The target is a polyketide cyclase from Actinomycetes.

Target sequence: MSTNTRTIRTTPHRVWEIVTDGWTYPLWVVGATRVREVDDAFPAVDSRIHHSVGVWPALIDDTTSVVELDPERLIRLRARGWPIGEAEVEIELVASGAHTEVTIREEAVAGPGTLVPEPLKGLTLKWRNSETLRRLAYLAENKP

Starting minibinder sequence: MSKKVKAIIKEMKEYAKQGGDAESILDMATPLVPYNDEELEELYDAGFDIMFKQVERYRKEAEQ

Co-folded model of the target and the binder:
């Protein structure tokens, strides 16, 4: 499991608006190359983001679904990228004064990603989710 | 704006014109080349502008 935390200089409500707008995921989630459709019910539990993974135009279509939701506090997702694998991603928001402490927890739960050597996997996941949090912070702090 | 930042932004724009996602270019650039805070912000400004337009286009297409 990889854990990354960043303090974002805005309210939990503002961060939550971004995190629960499935169309924004390519803007801040590293590796989310394209979103083609978001279920009307998103982010309700079991609702999905329909995304494409890979390098254009060689894309593979798959989905990310909501596993758990606690409004303005926590969303847990199951991201799929067949045949590459599946991961569970948890995004938790904790108010910190006028700011928000955002924690991303990620674990590969299926596929060849579970076989990657721990030192290489740990470095890659930590860098990737650190960059994701940086992009989320940029968007939340600098865009309406 | 540095020469390396300008080159990456140009590549992002050309890739996007071909239908590619600008996120892929930004992602490849940020882990391999150390940038100072100003350079990274310049990359983000340009990349997010392109990516935001792509996101809005796809959202509108899905409504049709």
């Amino acid at each position: 499991m990889s854990t990354n935390t960043r303090t974002i200089r805005t309210t939990p409500h503002r961060v939550w608006e971004i995190v629960t707008d499935g169309w924004t995921y390519p803007l801040w989630v590293v590796g989310a190359t394209r979103v083609r459709e978001v279920d009307d019910a998103f982010p309700a539990v079991d609702s999905r983001i329909h995304h494409s993974v890979g390098v254009w135009p060689a894309l593979i279509d798959d989905t990310t679904s909501v596993v758990e939701l606690d409004p303005e506090r926590l969303i847990r997702l199951r991201a799929r990228g067949w045949p590459i694998g599946e991961a569970e991603v948890e995004i938790e928001l904790v108010a910190s004064g006028a700011h928000t402490e955002v924690t991303i927890r990620e674990e590969a739960v299926a596929g060849p990603g579970t076989l990657v050597p721990e030192p290489l996997k740990g470095l890659t996941l930590k860098w990737r989710n650190s960059e994701t949090l940086r992009r989320l912070a940029y968007l939340a702090e600098n865009k309406p | 704006m540095s020469k390396k930042v300008k080159a990456i932004i140009k590549e992002m724009k050309e890739y996007a014109k071909q239908g590619g996602d600008a996120e892929s270019i930004l992602d490849m650039a940020t882990p391999l080349v150390p940038y100072n805070d100003e350079e990274l912000e310049e990359l983000y400004d340009a990349g997010f502008d392109i990516m935001f337009k792509q996101v809005e286009r796809y959202r509108k297409e899905a409504e049709q």

All structures and effects on binding described here are computational predictions, not measurements.

## Mutant 1: Tyr44→Glu

Tyr44, in the binder's third helix, hydrogen-bonds to target Glu131 and lies against Arg134 and Tyr138. Replacing it with glutamate is computed to be unfavorable, and the starting design remains the current lead. Glu44 forms a salt bridge with Arg134 but gives up the other contacts, suggesting that one charge pair cannot replace the ring and its hydroxyl.

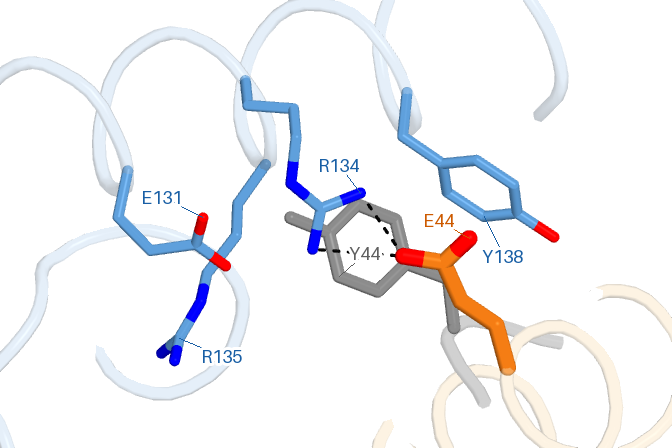
Tyr44→Glu beside target Glu131, Arg134, Arg135 and Tyr138, with the old side chain in gray, the new in orange and the target in blue. Dashes in these pictures mark polar contacts in a single prediction; only those that persist from model to model count as bonds in the text.

## Mutant 2: Val55→Ile

Further along helix 3, binder Val55 rests on target Trp23, Pro26 and Leu27. With isoleucine, predicted affinity increases greatly, making this the current lead. Ile55 touches the same residues, and its extra carbon probably fills this hydrophobic patch more completely. Binder Asp21 also gains a salt bridge to target Arg34.

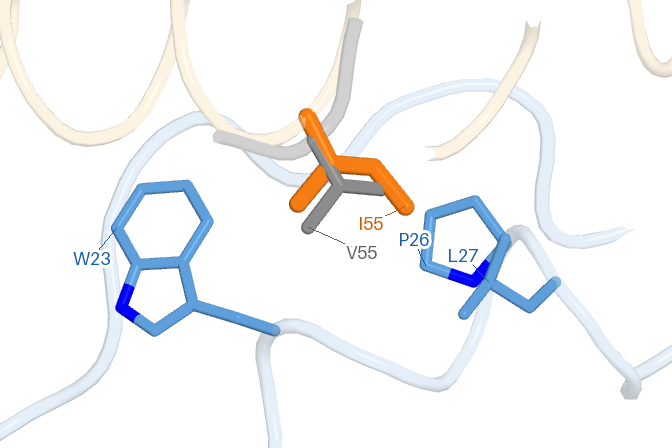
Val55→Ile with target Trp23, Pro26 and Leu27.

## Mutant 3: Tyr15→Ile

Binder Tyr15, in helix 1, leans on target Trp56 and hydrogen-bonds to its backbone. Predicted affinity decreases with isoleucine, which is not retained. Ile15 still touches Trp56 but has no hydroxyl, and the backbone bond from binder Gly19 to Trp56 also disappears. These polar losses may outweigh the new contacts made by binder Ser24.

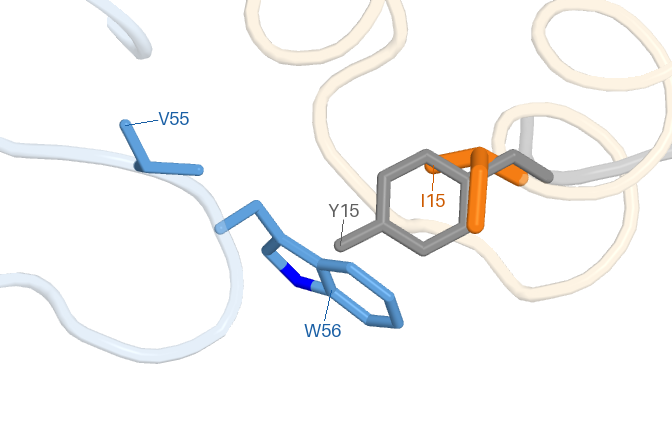
Tyr15→Ile near target Val55 and Trp56.

## Mutant 4: Glu23→Asp/Tyr58→Ala

In helix 2, binder Glu23 touches target Pro26 and bonds to the Gly31 backbone, while Tyr58 in helix 3 packs against and hydrogen-bonds to target Arg34. The pair of mutations is computed to be strongly unfavorable and is discarded. Asp23 keeps the Gly31 bond and pairs with Arg135, but Ala58 touches only Trp23, and binder Asp21 loses its bridge to Arg34. Weaker engagement of Arg34 is a plausible cause, though neither mutation is isolated.

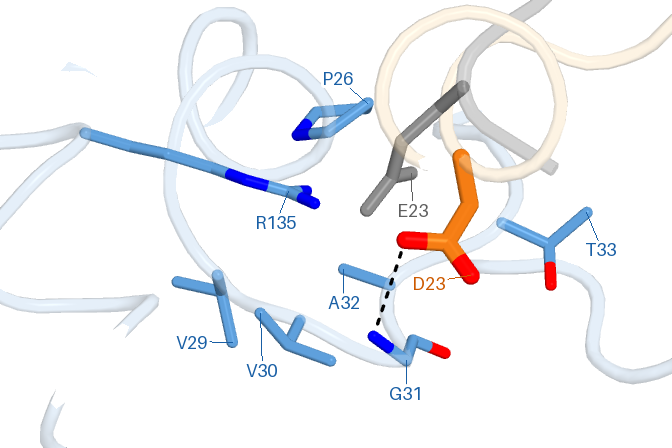
Glu23→Asp with target Pro26, Gly31, Thr33 and Arg135.

## Mutant 5: Asp27→Tyr/Tyr58→Asp/Arg59→Val

Binder Asp27, in helix 2, contacts target Val30, the Gly31 backbone and Arg135. Tyr58 holds target Arg34, and Arg59 lies on target Trp23 while pairing with target Asp21. Predicted affinity decreases sharply, so the current lead stands. Tyr27 reaches Trp127 and Asp58 pairs with Arg34, but the salt bridges from binder positions 21, 27 and 59 all vanish, probably costing more than is gained.

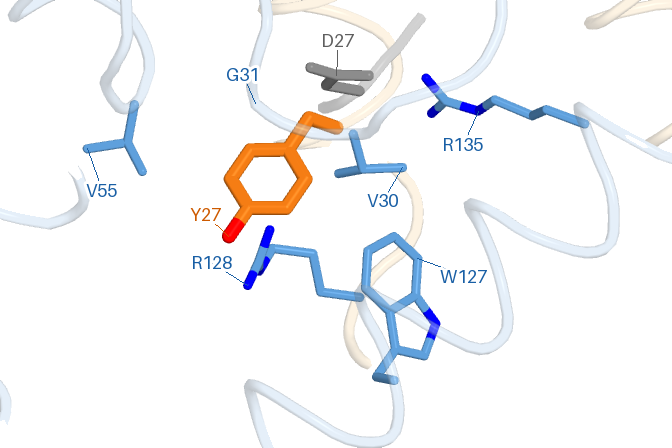
Asp27→Tyr among target Val30, Gly31, Trp127 and Arg135.

## Mutant 6: Pro31→Ala/Tyr35→Phe

Neither Pro31 in helix 2 nor Tyr35 in the following loop touches the target consistently in the current lead. Changing both is computed to be favorable, and both mutations are carried forward. Ala31 settles against target Trp127, Phe35 stays off the interface, and contacts around target Trp56 rearrange. Removing proline may let the helix sit better, but the two effects cannot be separated.

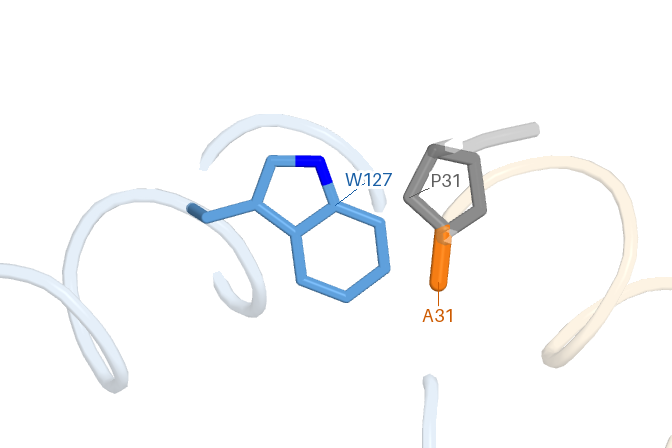
Pro31→Ala beside target Trp127.

## Mutant 7: Glu23→Asp/Asp27→Asn/Arg59→Asn

Binder Glu23 now lies on target Pro26 and Thr33 and bonds to the Arg34 backbone; Asp27 and Arg59 form salt bridges with target Arg135 and Asp21, respectively. This combination decreases predicted affinity and is set aside. Asp23 only grazes the target, Asn27 keeps just a hydrogen bond to Arg135, and Asn59 retains only Trp23. Shorter reach and the loss of both charge pairs may each contribute.

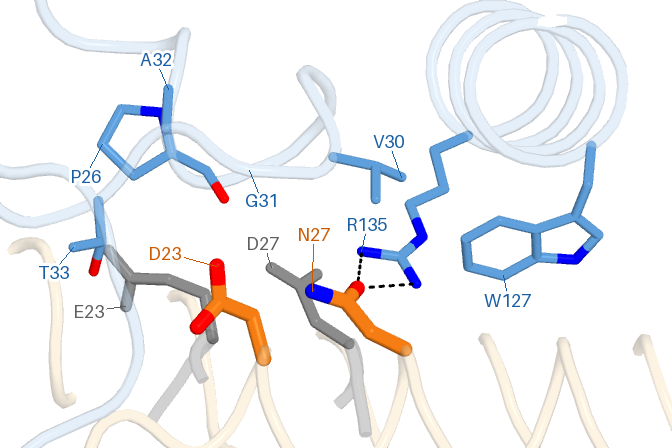
Asp27→Asn and Glu23→Asp with target Pro26, Gly31, Thr33 and Arg135.

## Mutant 8: Ser24→Glu/Glu41→Asp/Glu42→Gln

Binder Ser24, in helix 2, touches target Trp56. In helix 3, Glu41 brushes target Tyr138 and Glu42 has no stable partner. Predicted affinity increases, and the triple mutant becomes the current lead. Glu24 extends to target Leu59, while Asp41 packs against Tyr138 and forms a salt bridge with Arg134, as does binder Asp37. Gln42 still makes no steady contact. The acidic pair around Arg134 is a likely contributor, although no single mutation can be credited.

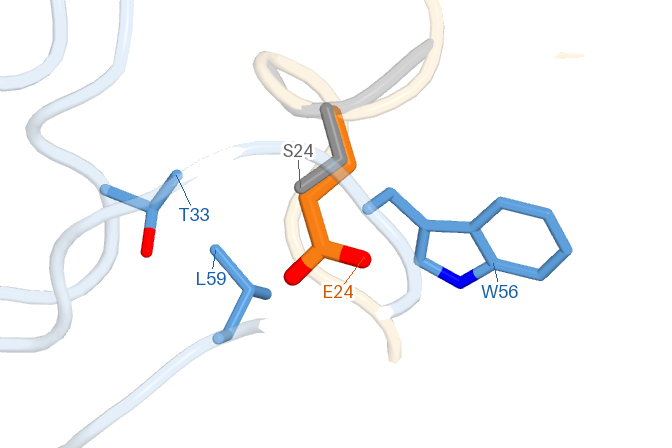
Ser24→Glu with target Thr33, Trp56 and Leu59.

## Mutant 9: Glu11→Ala

Binder Glu11 lies in helix 1, without a lasting target contact. Alanine here is computed to be favorable and joins the current lead. Ala11 is likewise off the interface, and contacts elsewhere are both gained and lost, so they offer no clear explanation. An indirect effect, perhaps through alanine's preference for helices, is possible.

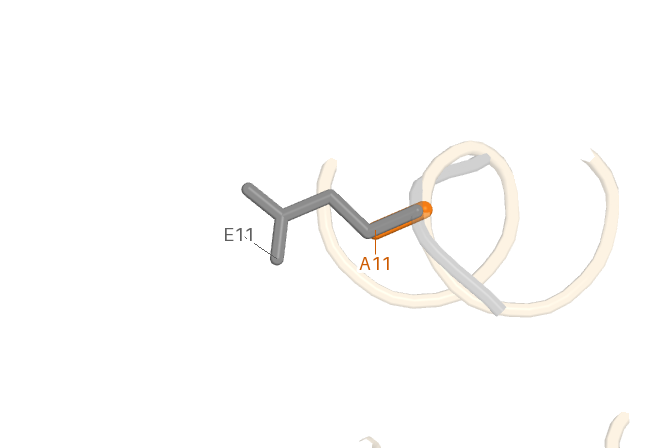
Glu11→Ala, with no target residue close enough to be drawn.

## Mutant 10: Asp45→Glu

In helix 3, binder Asp45 touches target Tyr138 and pairs with Lys143. Lengthening it leaves predicted affinity essentially unchanged, and aspartate is kept. Glu45 preserves the salt bridge and hydrogen-bonds to Tyr138, suggesting that either acid can reach the flexible lysine.

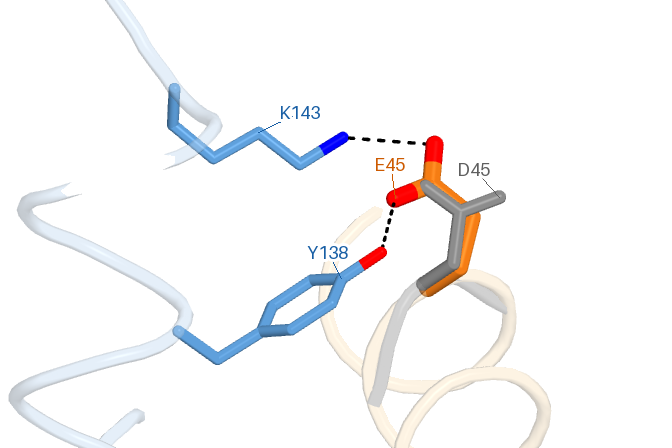
Asp45→Glu with target Tyr138 and Lys143.

## Mutant 11: Ala31→Ile/Leu40→Asn

Binder Ala31 sits against target Trp127, and Leu40, in helix 3, against target Arg134. Together the mutations are computed to be unfavorable, leaving the current lead in place. Ile31 adds a contact with target Val55 and Asn40 still touches Arg134, but binder Asp37 and Asp41 lose bonds to that arginine. Either mutation could have disturbed this cluster.

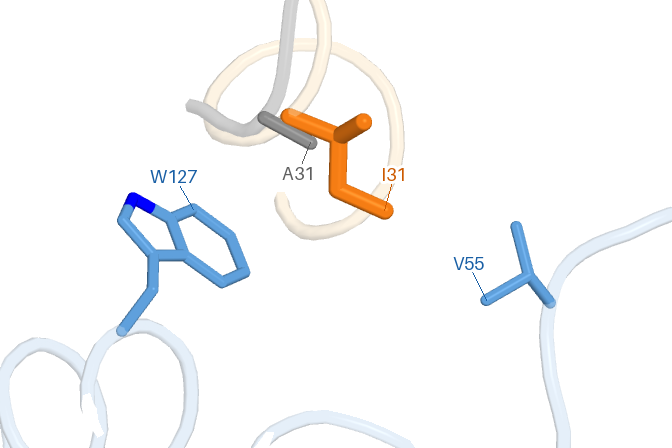
Ala31→Ile near target Val55 and Trp127.

## Mutant 12: Ala16→Val/Glu24→Ser/Tyr58→Arg

Binder Ala16, in helix 1, has no regular target partner; Glu24 touches target Thr33 and Leu59, and Tyr58 engages target Arg34. Predicted affinity decreases, and none of the three is adopted. Val16 stays off the interface, Ser24 makes only glancing contact, and Arg58 puts a positive charge beside Arg34. Repulsion may contribute, along with the loss of binder Asp37's contacts with target Arg134.

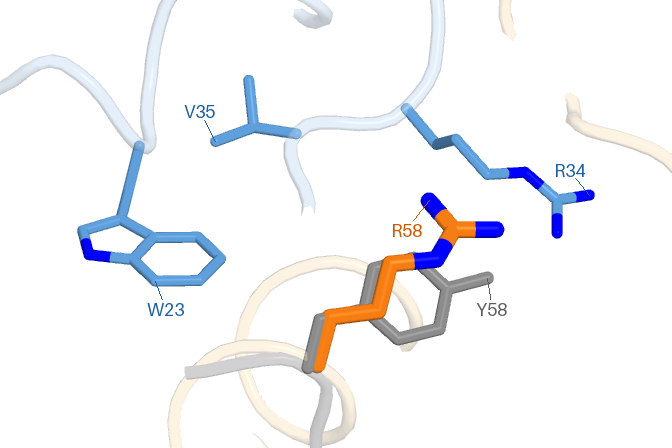
Tyr58→Arg with target Trp23, Arg34 and Val35.

## Mutant 13: Glu23→Phe

Binder Glu23 lies across target Pro26 and Thr33 and accepts a hydrogen bond from the Arg34 backbone. Phenylalanine is computed to be highly unfavorable and is dropped. Its ring shifts to target Leu27 and Arg135, while binder Gly19 and Asp21 let go of Arg34. This loop appears to need a polar partner with glutamate's reach, consistent with the mutants containing Asp23.

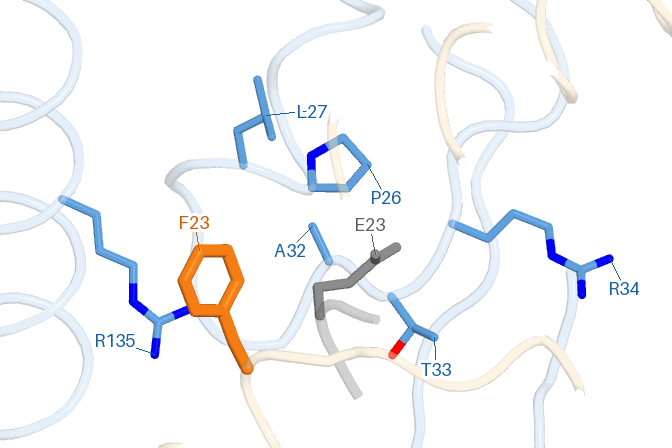
Glu23→Phe with target Pro26, Leu27, Thr33, Arg34 and Arg135.

## Mutant 14: Tyr44→Phe

In the current lead, binder Tyr44 hydrogen-bonds to target Glu131 and packs against it, Arg134, Arg135 and Tyr138. Removing the hydroxyl decreases predicted affinity, so tyrosine stays. Phe44 keeps the last three partners but loses Glu131, as does binder Thr30. Together with the glutamate mutant, this suggests that the site favors a ring bearing a hydrogen-bond donor.

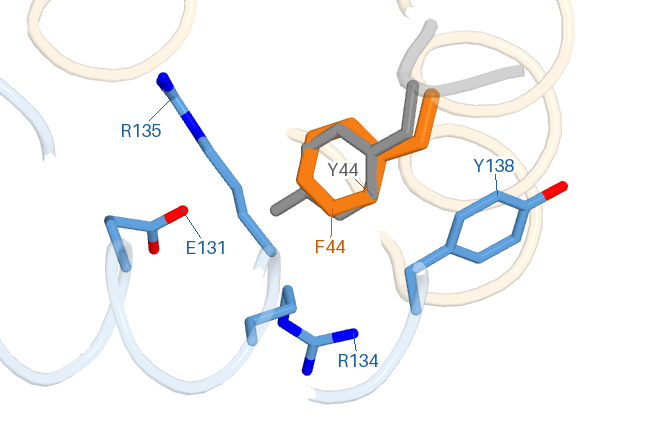
Tyr44→Phe among target Glu131, Arg134, Arg135 and Tyr138.

## Mutant 15: Leu40→Phe

Binder Leu40 rests along target Arg134. Enlarging it to phenylalanine is computed to be unfavorable, and the current lead is unchanged. Phe40 touches the same arginine, while binder Glu23 and Glu24 lose packing some distance away. The ring may shift the binder, but the local contacts do not explain the result.

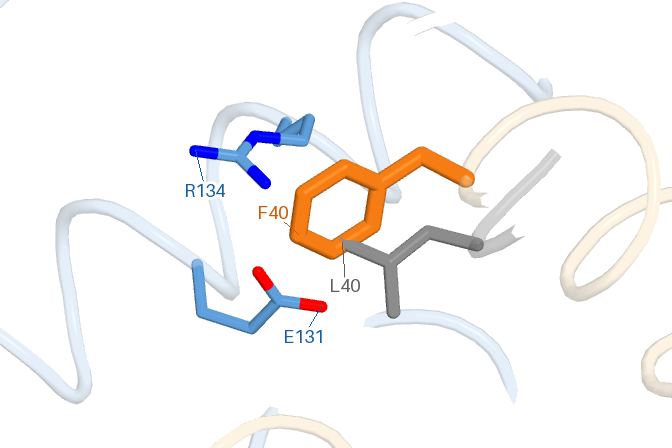
Leu40→Phe beside target Glu131 and Arg134.

## Mutant 16: Asp37→Glu

At the start of helix 3, binder Asp37 holds target Arg134 through packing, a salt bridge and a backbone hydrogen bond. Glutamate is computed to be about neutral and is not taken forward. Both polar interactions persist, so side-chain length seems to matter little here.

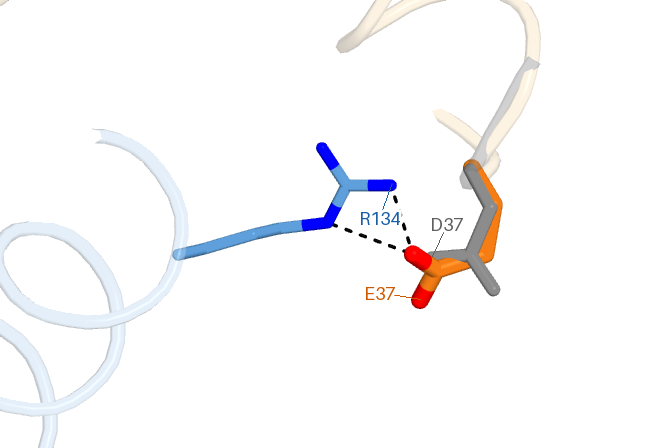
Asp37→Glu with target Arg134.

## Mutant 17: Leu26→Trp

Binder Leu26, in helix 2, lies against target Arg135. Predicted affinity decreases steeply with tryptophan, and leucine is retained. Trp26 still touches Arg135, but binder Gly19 and Tyr58 lose their hydrogen bonds to target Arg34. The bulky indole probably displaces the binder from its fit.

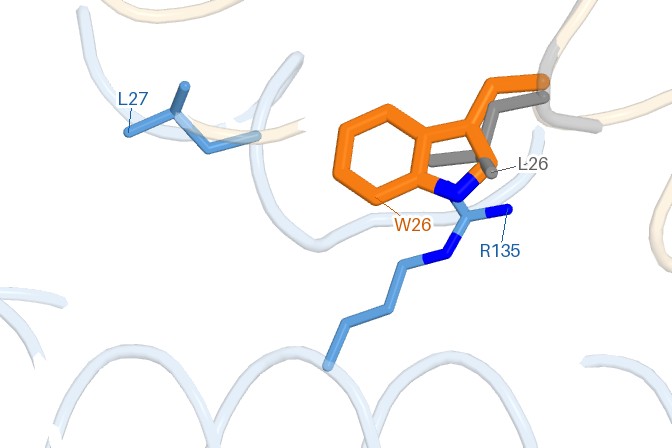
Leu26→Trp near target Leu27 and Arg135.

## Mutant 18: Ile55→Val

Binder Ile55 covers target Trp23, Pro26 and Leu27. Restoring the original valine is computed to be unfavorable, so isoleucine remains. Valine keeps all three partners, again suggesting that the difference lies in how fully the patch is filled.

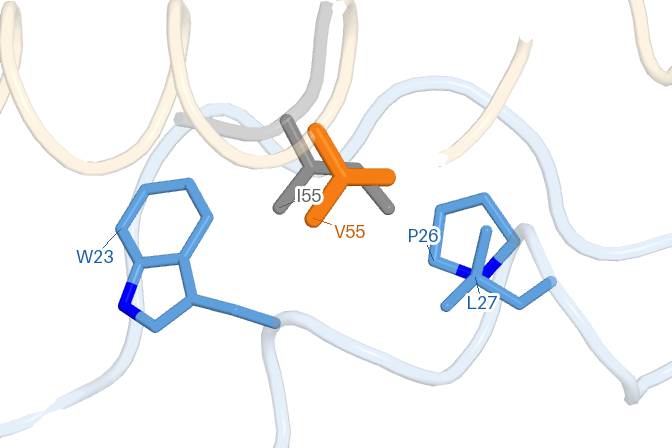
Ile55→Val with target Trp23, Pro26 and Leu27.

## Mutant 19: Leu40→Ala/Tyr44→Gly/Phe48→Leu

Along helix 3, binder Leu40 touches target Arg134, Tyr44 spans Glu131 to Tyr138, and Phe48 contacts Leu27, Tyr138, Leu139 and Lys143. Shrinking all three greatly decreases predicted affinity, and the mutant is discarded. Ala40 and Gly44 scarcely reach the target, while Leu48 keeps every partner except Lys143. Lost packing is the likely cause, and glycine may also destabilize the helix.

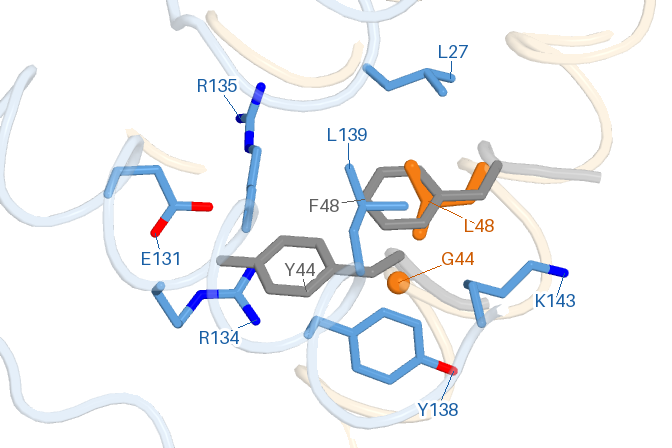
Phe48→Leu and Tyr44→Gly with target Leu27, Glu131, Arg134, Tyr138, Leu139 and Lys143.

## The final design

The best design overall is mutant 9, which carries Glu11→Ala/Ser24→Glu/Pro31→Ala/Tyr35→Phe/Glu41→Asp/Glu42→Gln/Val55→Ile. Its predicted affinity is far higher than that of the starting design, and its interface is modelled with confidence.

Final sequence: MSKKVKAIIKAMKEYAKQGGDAEEILDMATALVPFNDEELDQLYDAGFDIMFKQIERYRKEAEQ

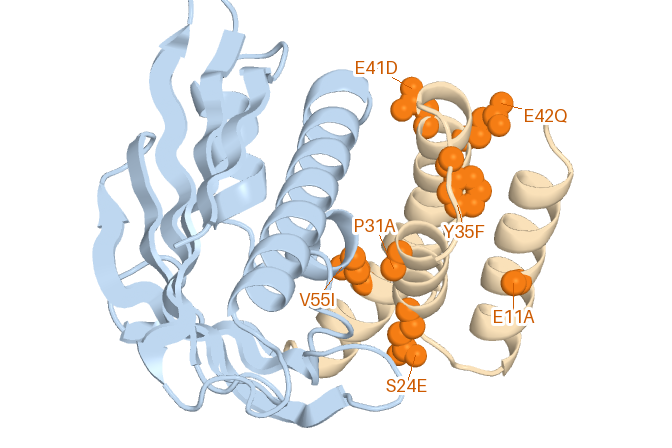
The final complex, with the target in pale blue, the binder in pale orange and side chains that differ from the start as orange spheres.

## What the target favors

The predictions favor close packing along binder helix 3: isoleucine over valine at position 55, against target Trp23, Pro26 and Leu27, and tyrosine at 44, where the hydroxyl reaches target Glu131. Leucine suits binder positions 26 and 40, alongside target Arg135 and Arg134. Phe48 and Ala31 complete the nonpolar contacts, although they were varied only in combination.

Around this packing, the predictions favor acids facing the target's basic residues: binder Asp21 at Arg34, Asp27 at Arg135, Asp37 and Asp41 at Arg134, and Asp45 and Asp49 at Lys143. Glutamate serves about equally well at 37 and 45. Binder Glu23 supplies a hydrogen bond to the target backbone, and tyrosine is preferred to isoleucine at 15, near target Trp56. Combined mutations also support keeping binder Tyr58 against target Arg34 and binder Arg59 against target Asp21.

The predictions argue against aromatic side chains at binder positions 23, 26 and 40, against removing the hydroxyl of Tyr44, and against trimming the packing face of helix 3. With less certainty, they also disfavor neutralizing the salt bridges or placing a positive charge beside target Arg34.